Target, 5-hydroxyisourate hydrolase from Bacteroidota: MKKLFFLLLLCSSLAFSQEKFQLSTHILDISKGTGAPNVEVELRKQDNTNQNWLYVDKKMTDDKGRIKEFLPMNNSNFGIYKLIFKTKPYFANNKQESFYPFIEVVFEIKDNEHYHVPITLSANGYSTYRGN

Starting binder, an 88-residue minibinder: QEVELVPADAGPNIILIEAEMADGTVRTFVAEQDLSLSDAEIARILRGVLDELYEDFDRIRLYMSPELLERIKRIFDRYGIPHRVRSQ

A model of the two together, with the target as the first chain:
Amino acid sequence: MKKLFFLLLLCSSLAFSQEKFQLSTHILDISKGTGAPNVEVELRKQDNTNQNWLYVDKKMTDDKGRIKEFLPMNNSNFGIYKLIFKTKPYFANNKQESFYPFIEVVFEIKDNEHYHVPITLSANGYSTYRGN
Amino acid sequence: QEVELVPADAGPNIILIEAEMADGTVRTFVAEQDLSLSDAEIARILRGVLDELYEDFDRIRLYMSPELLERIKRIFDRYGIPHRVRSQ
């Protein structure tokens, strides 16, 4: 009885090892030293045939400026994407004007590894990099 | 984590940040420091930046003018932010 139940639990715990999401991002407000919360980030994928940008999803950054669960993992995610960081309302709420109405970051998913694509942000500058 | 402070020919409010990943990949960032803020506020901001960057990077170097470096060193000493100054 207990040996069979234990074996079933082992099988179910092995099934939890696979990642559910392939993409994450983070916005660091480098002038404040904090994440930028409640920023809308849109994901688009480039159409191979006509170069148009097809809508995939959009999410809000959390209280630490992160989106941890973007783009569900599957075998068909290969392609060219962009993230659109809709940062203008964030700066307006801080009573700041920003040079950028929004920020776009283009990248390519070429394998089944996880991708972390963050930005650092100020009103008049940004940087992006591939993180972990 | 001990950030390295490096003198450089930079603007009076500019901190150039060089961050290195475990695999040796290097990224650079620019921060404009609001010099009108109190030393306590500057310490909070820079500690926050360093804490966030150490999530993705193993080594961080801050390049700034010698004059700004003297102020930042005093702030880091006072507020207990681990650091080391590179001579020259």

The site combined target strand residues, including H26, L28, R66, T120 and Y129, with nearby loop residues such as I30 and K32. The starting binder met it with strands 2 and 3, helix 1 and the loop residue F57. All structures and outcomes described here were computed, and none was measured. Mutations always refer to the binder, and each design was built from the best design so far.

## Design 1

R27E, F29R and D56A gave a predicted regression from the starting binder. All three original residues had touched target Y129. On strand 3, F29 had also lain against target I30, T120 and S127, while D56 on helix 1 had hydrogen-bonded to the tyrosine. The variant could not be placed reliably. Losing that bond and putting a charge on a largely nonpolar patch may both have contributed.

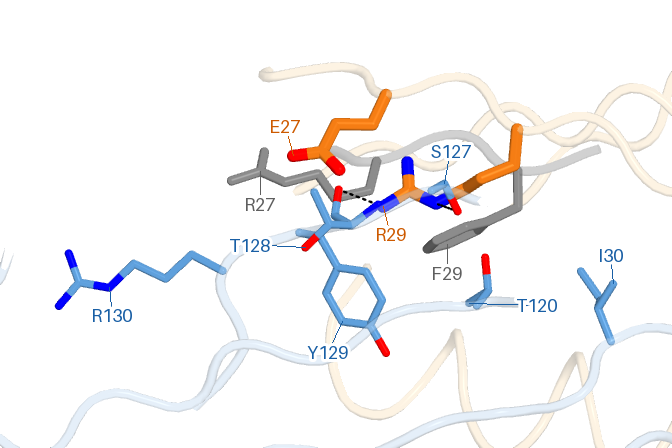
F29R and R27E near target I30, T120 and Y129, with old side chains in gray, new ones in orange and target residues in blue. These views use one predicted model apiece and draw its polar contacts as dashes; a bond that most other predictions lack is treated as absent in the text.

## Design 2

Versus the starting binder, the M21E, I45N, L53A variant was predicted to be the weaker binder. M21 on strand 2 had rested against target Y129, and I45 and L53 on helix 1 against target K32 and L28, respectively. No dependable pose emerged. Each replacement offered less nonpolar surface, a plausible cost that could not be assigned to one position.

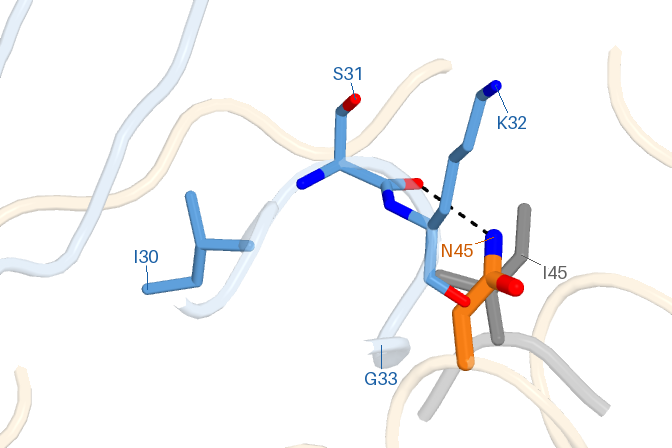
I45N beside target I30, S31, K32 and G33.

## Design 3

The sequence containing A31V and L53A was predicted to bind more loosely. A31 on strand 3 had made no consistent target contact, whereas L53 had met target L28. The variant's position on the target was uncertain. L53A was shared with design 2, which cast suspicion on shortening this leucine, but it was never tested alone.

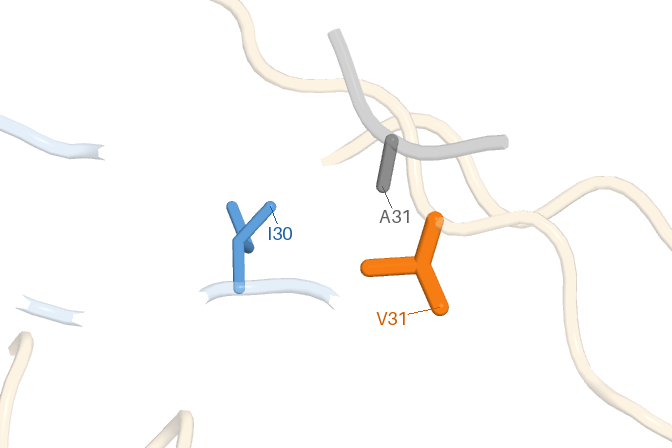
A31V near target I30.

## Design 4

When E52T was introduced, predicted binding improved greatly. On helix 1, E52 had lain against target H26 and L28, with a hydrogen bond to the histidine and a salt bridge to target R66. T52 kept the packing and gave up both polar interactions. Elsewhere, binder L53 largely lost touch with target L28, while binder D56 gained contact with target G131 and a hydrogen bond to the backbone of target N132.

A compact, uncharged side chain probably fitted better here than glutamate, whose polar bonds may not have repaid the cost of shedding water. This became the best design so far.

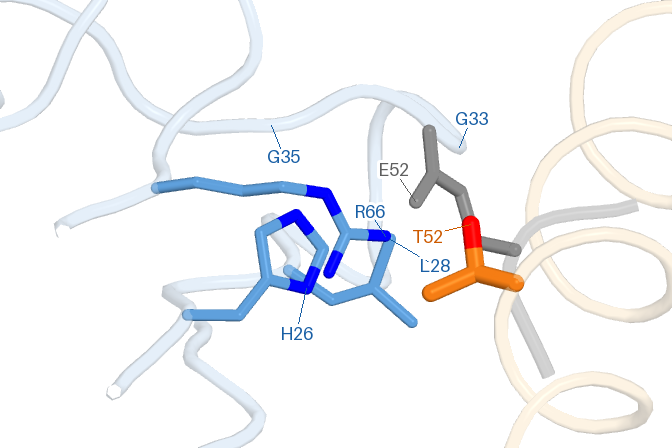
E52T beside target H26, L28 and R66.

## Design 5

Swapped into design 4, I45G, L53F and F57Y severely impaired predicted binding. I45 had contacted target K32, L53 had only grazed target L28 and Y129, and F57 had leaned on target Y129. No reliable complex was obtained. Glycine removed a side chain and could have loosened helix 1, while the other mutations added bulk near the target tyrosine, so the cause remained open.

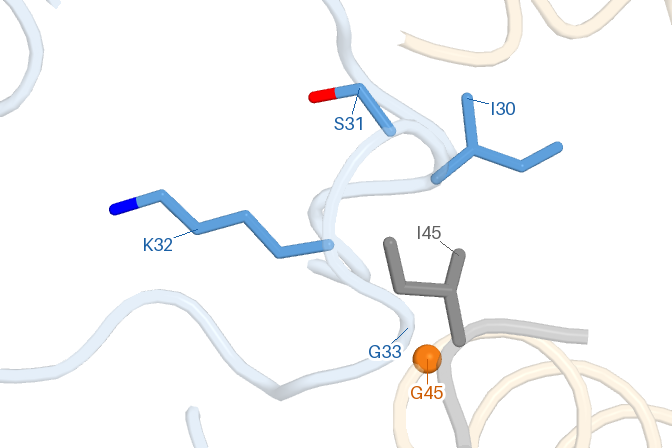
I45G beside target I30, S31, K32 and G33.

## Design 6

With F29T, I45E and E55L, the binder was expected to bind far less avidly. In design 4, F29 covered target T120, S127 and Y129, I45 met target K32, and E55 on helix 1 formed a salt bridge with target R66. The variant had no trustworthy pose. Glutamate at 45 might have paired with the lysine, but any such benefit was apparently outweighed in a design lacking both the F29 ring and the E55 charge.

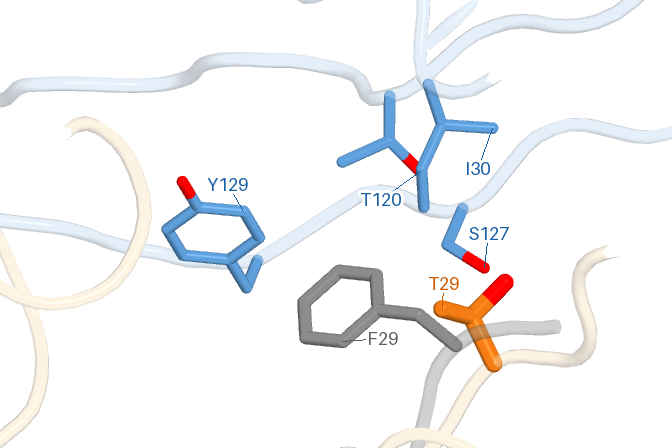
F29T, with the variant laid onto the earlier design's pose, near target I30, T120, S127 and Y129.

## Design 7

I17V, F29I and I45D gave a large predicted regression from design 4. I17 on strand 2 had only brushed target I30, whereas F29 and I45 had made firmer contacts, with the target's Y129 patch and K32. Placement was again unreliable. Isoleucine kept position 29 nonpolar but lacked a flat ring, and aspartate made position 45 short and charged. Either could have mattered.

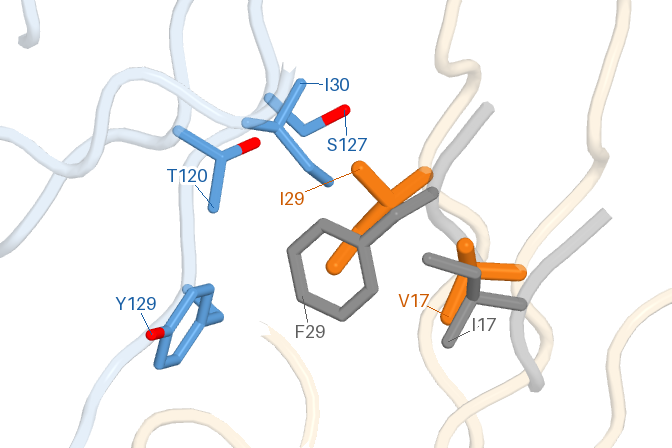
F29I and I17V near target I30, T120, S127 and Y129.

## Design 8

Versus design 4, the R27K, I45T, F57D variant was predicted to be a much weaker binder. R27 and F57 had both lain against target Y129, and I45 against target K32. No binding mode could be assigned with confidence. Lysine conserved the charge at 27, so the more drastic exchange of an aromatic ring for a carboxylate at 57, or the added polarity at 45, seemed the likelier cause.

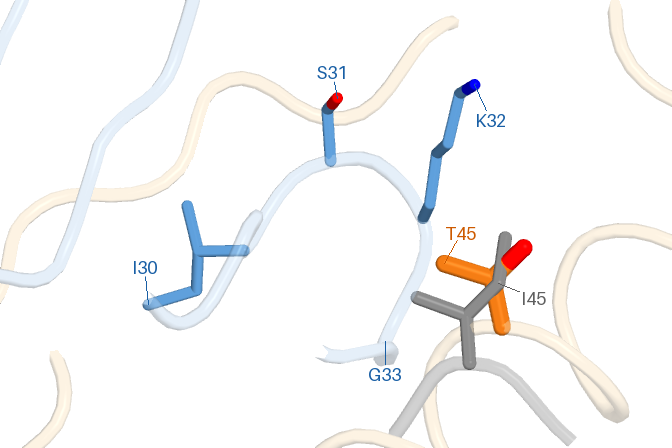
I45T beside target I30, S31, K32 and G33.

## Design 9

The sequence containing M21R, T52V and I60L was predicted to bind more tightly than design 4. M21 had only skimmed target residues 129 to 131, but R21 hydrogen-bonded to the backbone of target R130 and to target N132. V52 sat against target H26 and L28 as threonine had, suggesting that the hydroxyl was dispensable. Position 60 on strand 4 had no consistent target contact before or after. Binder R27 also gained a hydrogen bond to the backbone of target T128.

The new bonds and a more nonpolar position 52 were both plausible contributors. All three mutations were carried forward.

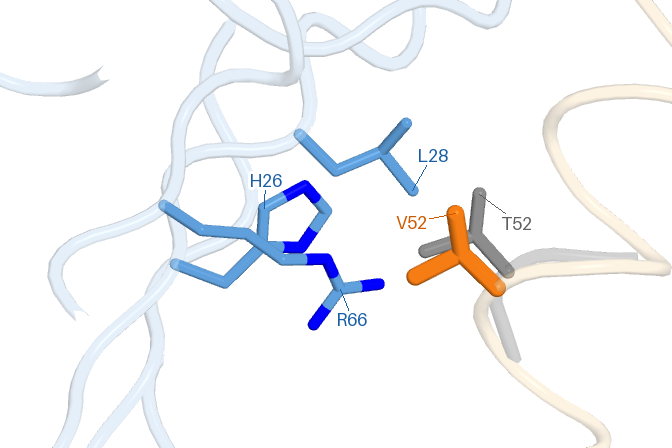
T52V beside target H26, L28 and R66.

## Design 10

When V49I, Y63R and S87G were introduced into design 9, predicted binding improved. On helix 1, I49 contacted target I30, as valine had. Position 63 on strand 4 and position 87 in a loop formed no lasting target contacts in either version. The extra carbon at 49 may have filled space against the target isoleucine, but the unchanged contacts did not explain the gain. This became the best design so far.

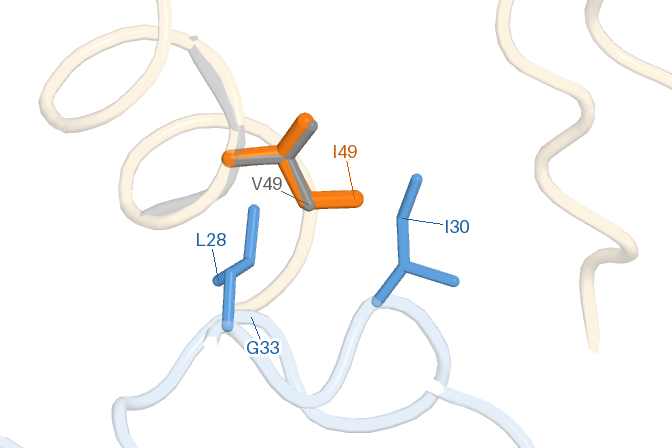
V49I beside target L28, I30 and G33.

## Design 11

Swapped into design 10, D56R sharply impaired predicted binding. D56 had hydrogen-bonded to target Y129 and the backbone of target N132, while nestling against target Y129 and G131. With arginine, no credible pose remained. This single mutation showed that the position was sensitive, probably because a short hydrogen-bond acceptor suited a space that a long, positively charged donor did not.

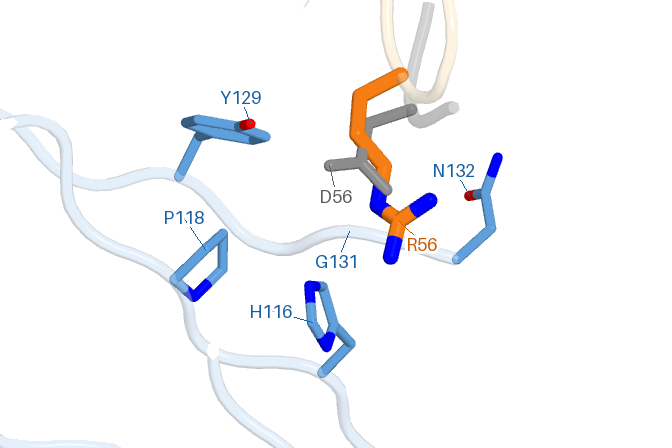
D56R near target H116, P118, Y129, G131 and N132.

## Design 12

With I49F and F57M, the binder was expected to bind far less avidly than design 10. I49 had met target I30, and F57 target Y129. The variant could not be positioned with any certainty. Both replacements were hydrophobic, which suggested that shape mattered: a ring may have been too bulky at 49, or a flexible chain a poor substitute for one at 57.

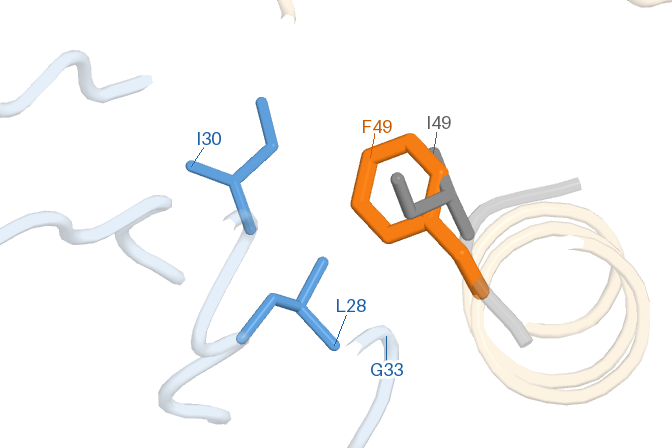
I49F beside target L28, I30 and G33.

## Design 13

A31P, I45V and G48V gave a predicted regression from design 10. P31 kept the contact that alanine by then made with target I30 and added a backbone hydrogen bond to target S31. V45 touched target G33 as well as K32, and V48 pressed against target G33, which glycine had scarcely reached. Binder F29 gained contact with target I30, and binder R44 hydrogen-bonded to the backbones of target K32 and G33.

These added contacts did not account for the decline. Proline in a strand and valines in a helix may have strained the binder.

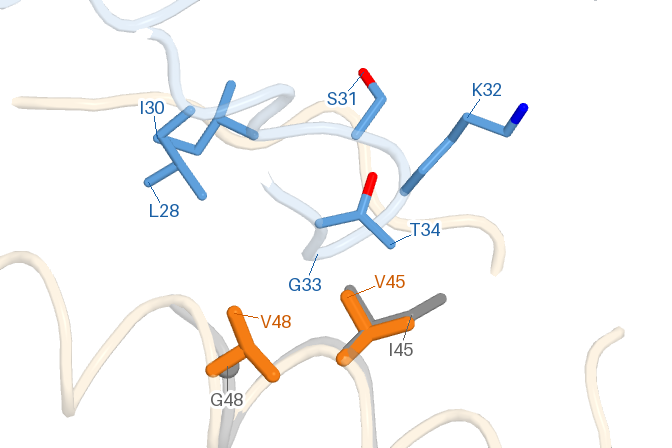
I45V and G48V near target I30, S31, K32 and G33.

## Design 14

Versus design 10, the R21L, R27K, E55H variant was predicted to be about as good a binder. L21 and K27 only brushed the target, losing the arginines' hydrogen bonds to the backbones of target R130 and T128. H55 lay against target R66 in place of the salt bridge. Binder D56 rearranged, losing contact with target G131 but hydrogen-bonding to target H116 and using its own backbone to bond with target N132.

The lost interactions therefore seemed dispensable or compensated for. Design 10 remained the best design so far.

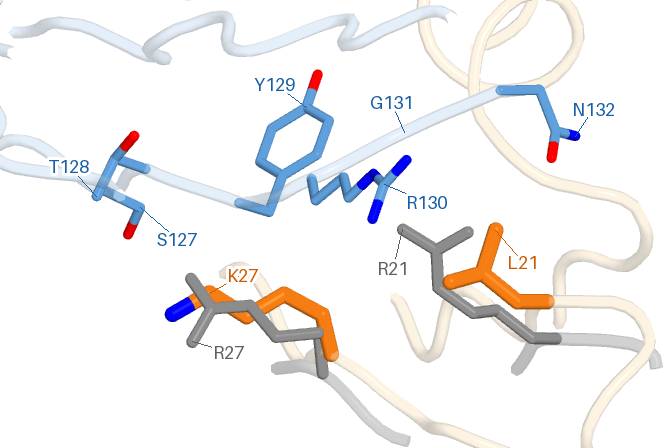
R27K and R21L near target T128, Y129, R130 and N132.

## Design 15

The sequence containing V52S and D56Y was predicted to bind much more loosely. S52 kept contact with target L28 but lost target H26. Y56 hydrogen-bonded to target H26, R66 and H116 and lay against target H116, P118 and Y129, abandoning aspartate's bonds to target Y129 and N132. Binder L53 regained target L28, while binder R27 lost its bond to target T128. The new contacts apparently did not make up for the original aspartate bonds, the packing of valine, or both.

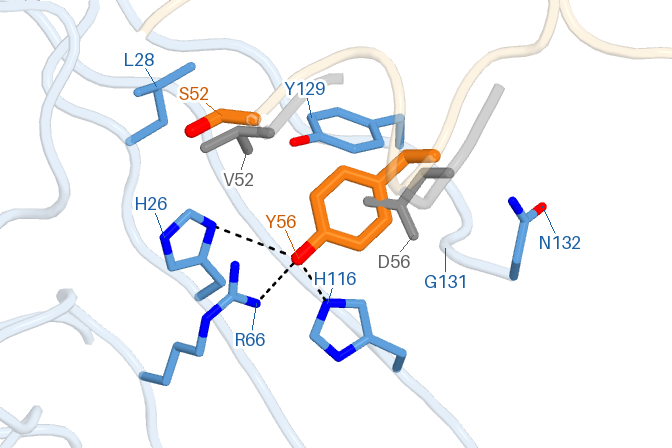
D56Y and V52S near target H26, L28, R66, H116 and Y129.

## Design 16

When L53F and F57I were introduced into design 10, predicted binding declined steeply. F53 reached target L28, T120 and Y129, where leucine had only grazed the tyrosine, but I57 lost the contact that F57 had made with target Y129. Binder E55 and D56 also lost their original hydrogen bonds to target N132, although the D56 backbone formed a new one. Moving the ring from 57 to 53 may have disturbed the fit at this end of helix 1.

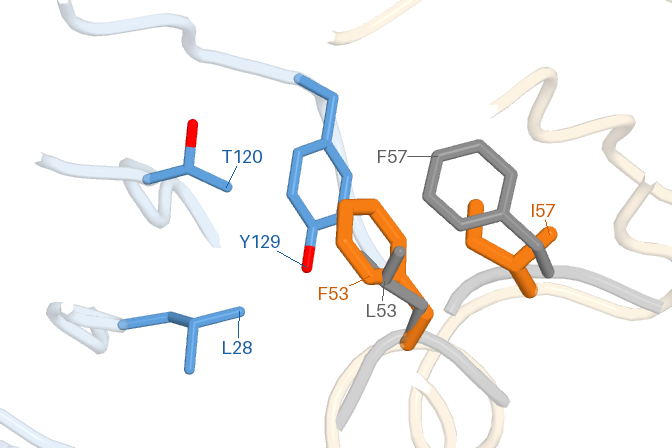
L53F and F57I near target L28, T120 and Y129.

## Design 17

Swapped into design 10, R27N and E70R boosted predicted binding. R27 had lain against target Y129 and hydrogen-bonded to the backbone of target T128, whereas N27 only lightly touched them. Position 70 on helix 2 had no regular target contact in either form. The contacts offered no explanation for the gain, though they again suggested that arginine at 27 was unnecessary. Both mutations were carried forward.

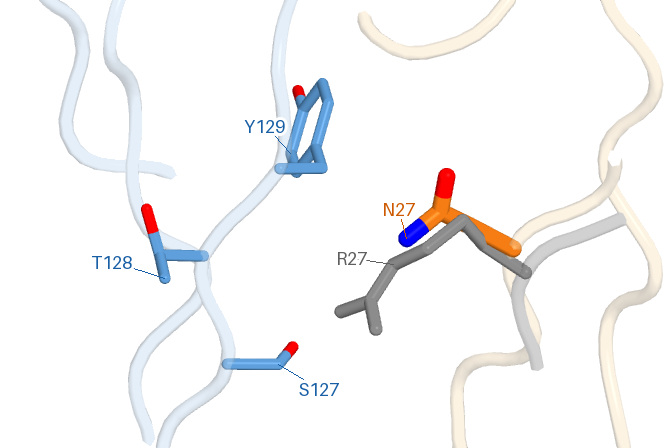
R27N beside target S127, T128 and Y129.

## Design 18

With I49Y, the binder was expected to bind far less avidly than design 17. Y49 kept isoleucine's contact with target I30 and also reached target L28, so the loss did not come from a missing contact. Together with design 12, this single mutation suggested that an aromatic ring was too large for helix 1 to sit well here.

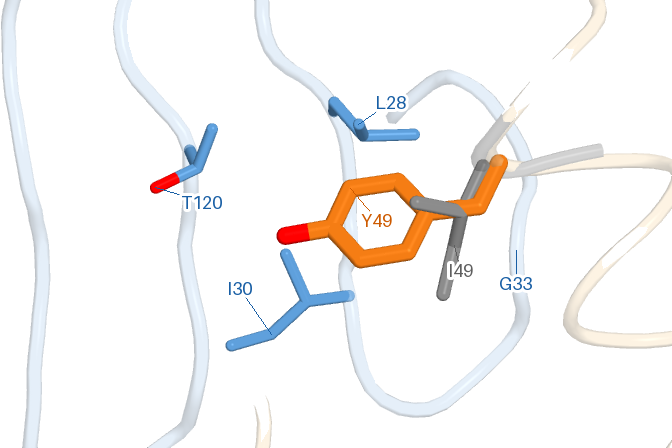
I49Y beside target L28, I30, G33 and T120.

## Design 19

N27E, A31M and E55H gave a predicted regression from design 17. E27 made closer contact with target Y129 than asparagine had, but M31 only grazed target I30, which alanine had met directly. H55 lost the salt bridge to target R66 and the backbone hydrogen bond to target N132, while the backbone of binder D56 gained a bond to that asparagine. E55H had been tolerated among the mutations of design 14, so positions 27 and 31 were at least as likely to be responsible.

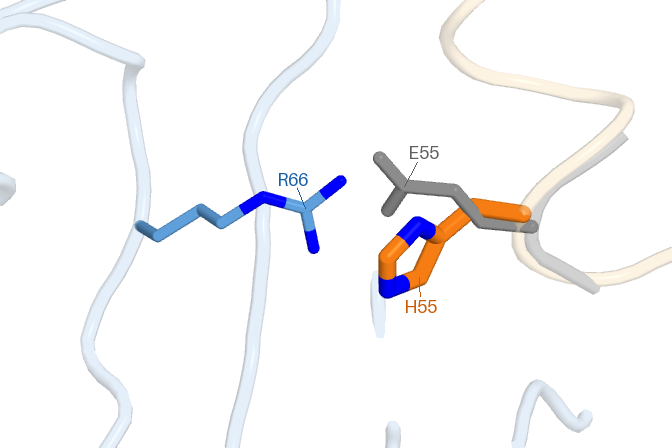
E55H beside target R66.

## The final design and the target's preferences

Design 17 was the best overall, with a confidently modelled interface and much better predicted binding than the starting binder. It carried M21R, R27N, V49I, E52V, I60L, Y63R, E70R and S87G.

Final binder sequence: QEVELVPADAGPNIILIEAERADGTVNTFVAEQDLSLSDAEIARILRGILDVLYEDFDRLRLRMSPELLRRIKRIFDRYGIPHRVRGQ

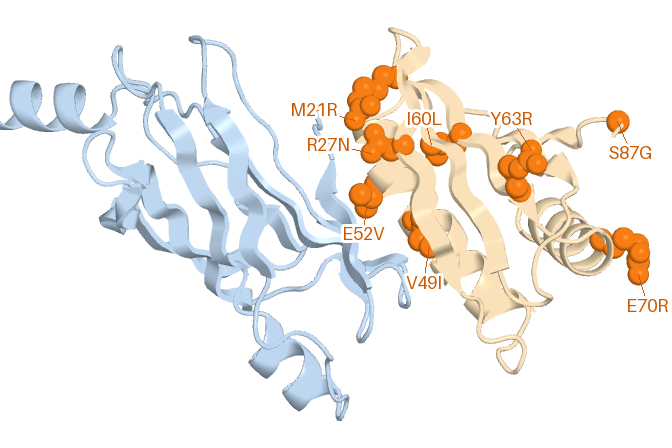
The final complex, with the target in pale blue, the binder in pale orange and side chains that differ from the start as orange spheres.

The predictions favored compact, branched side chains on helix 1: valine or threonine at 52 against target H26 and L28, and isoleucine or valine at 49 against target I30. They also favored aspartate at 56, hydrogen-bonded to target Y129 and the backbone of target N132. Single mutations gave the clearest evidence at these positions, arguing against glutamate at 52, tyrosine at 49 and arginine at 56.

The favored designs also kept binder F29 and F57 against target Y129, binder I45 against target K32, and the small binder A31 against target I30. Every design that replaced one of these was predicted to be worse, though always with other mutations present. The polar interactions of binder R21 with target R130 and binder E55 with target R66 appeared more replaceable. Overall, the predictions favored preserving the two aromatic rings, the aspartate and a close aliphatic fit over adding bulk to reach more of the target.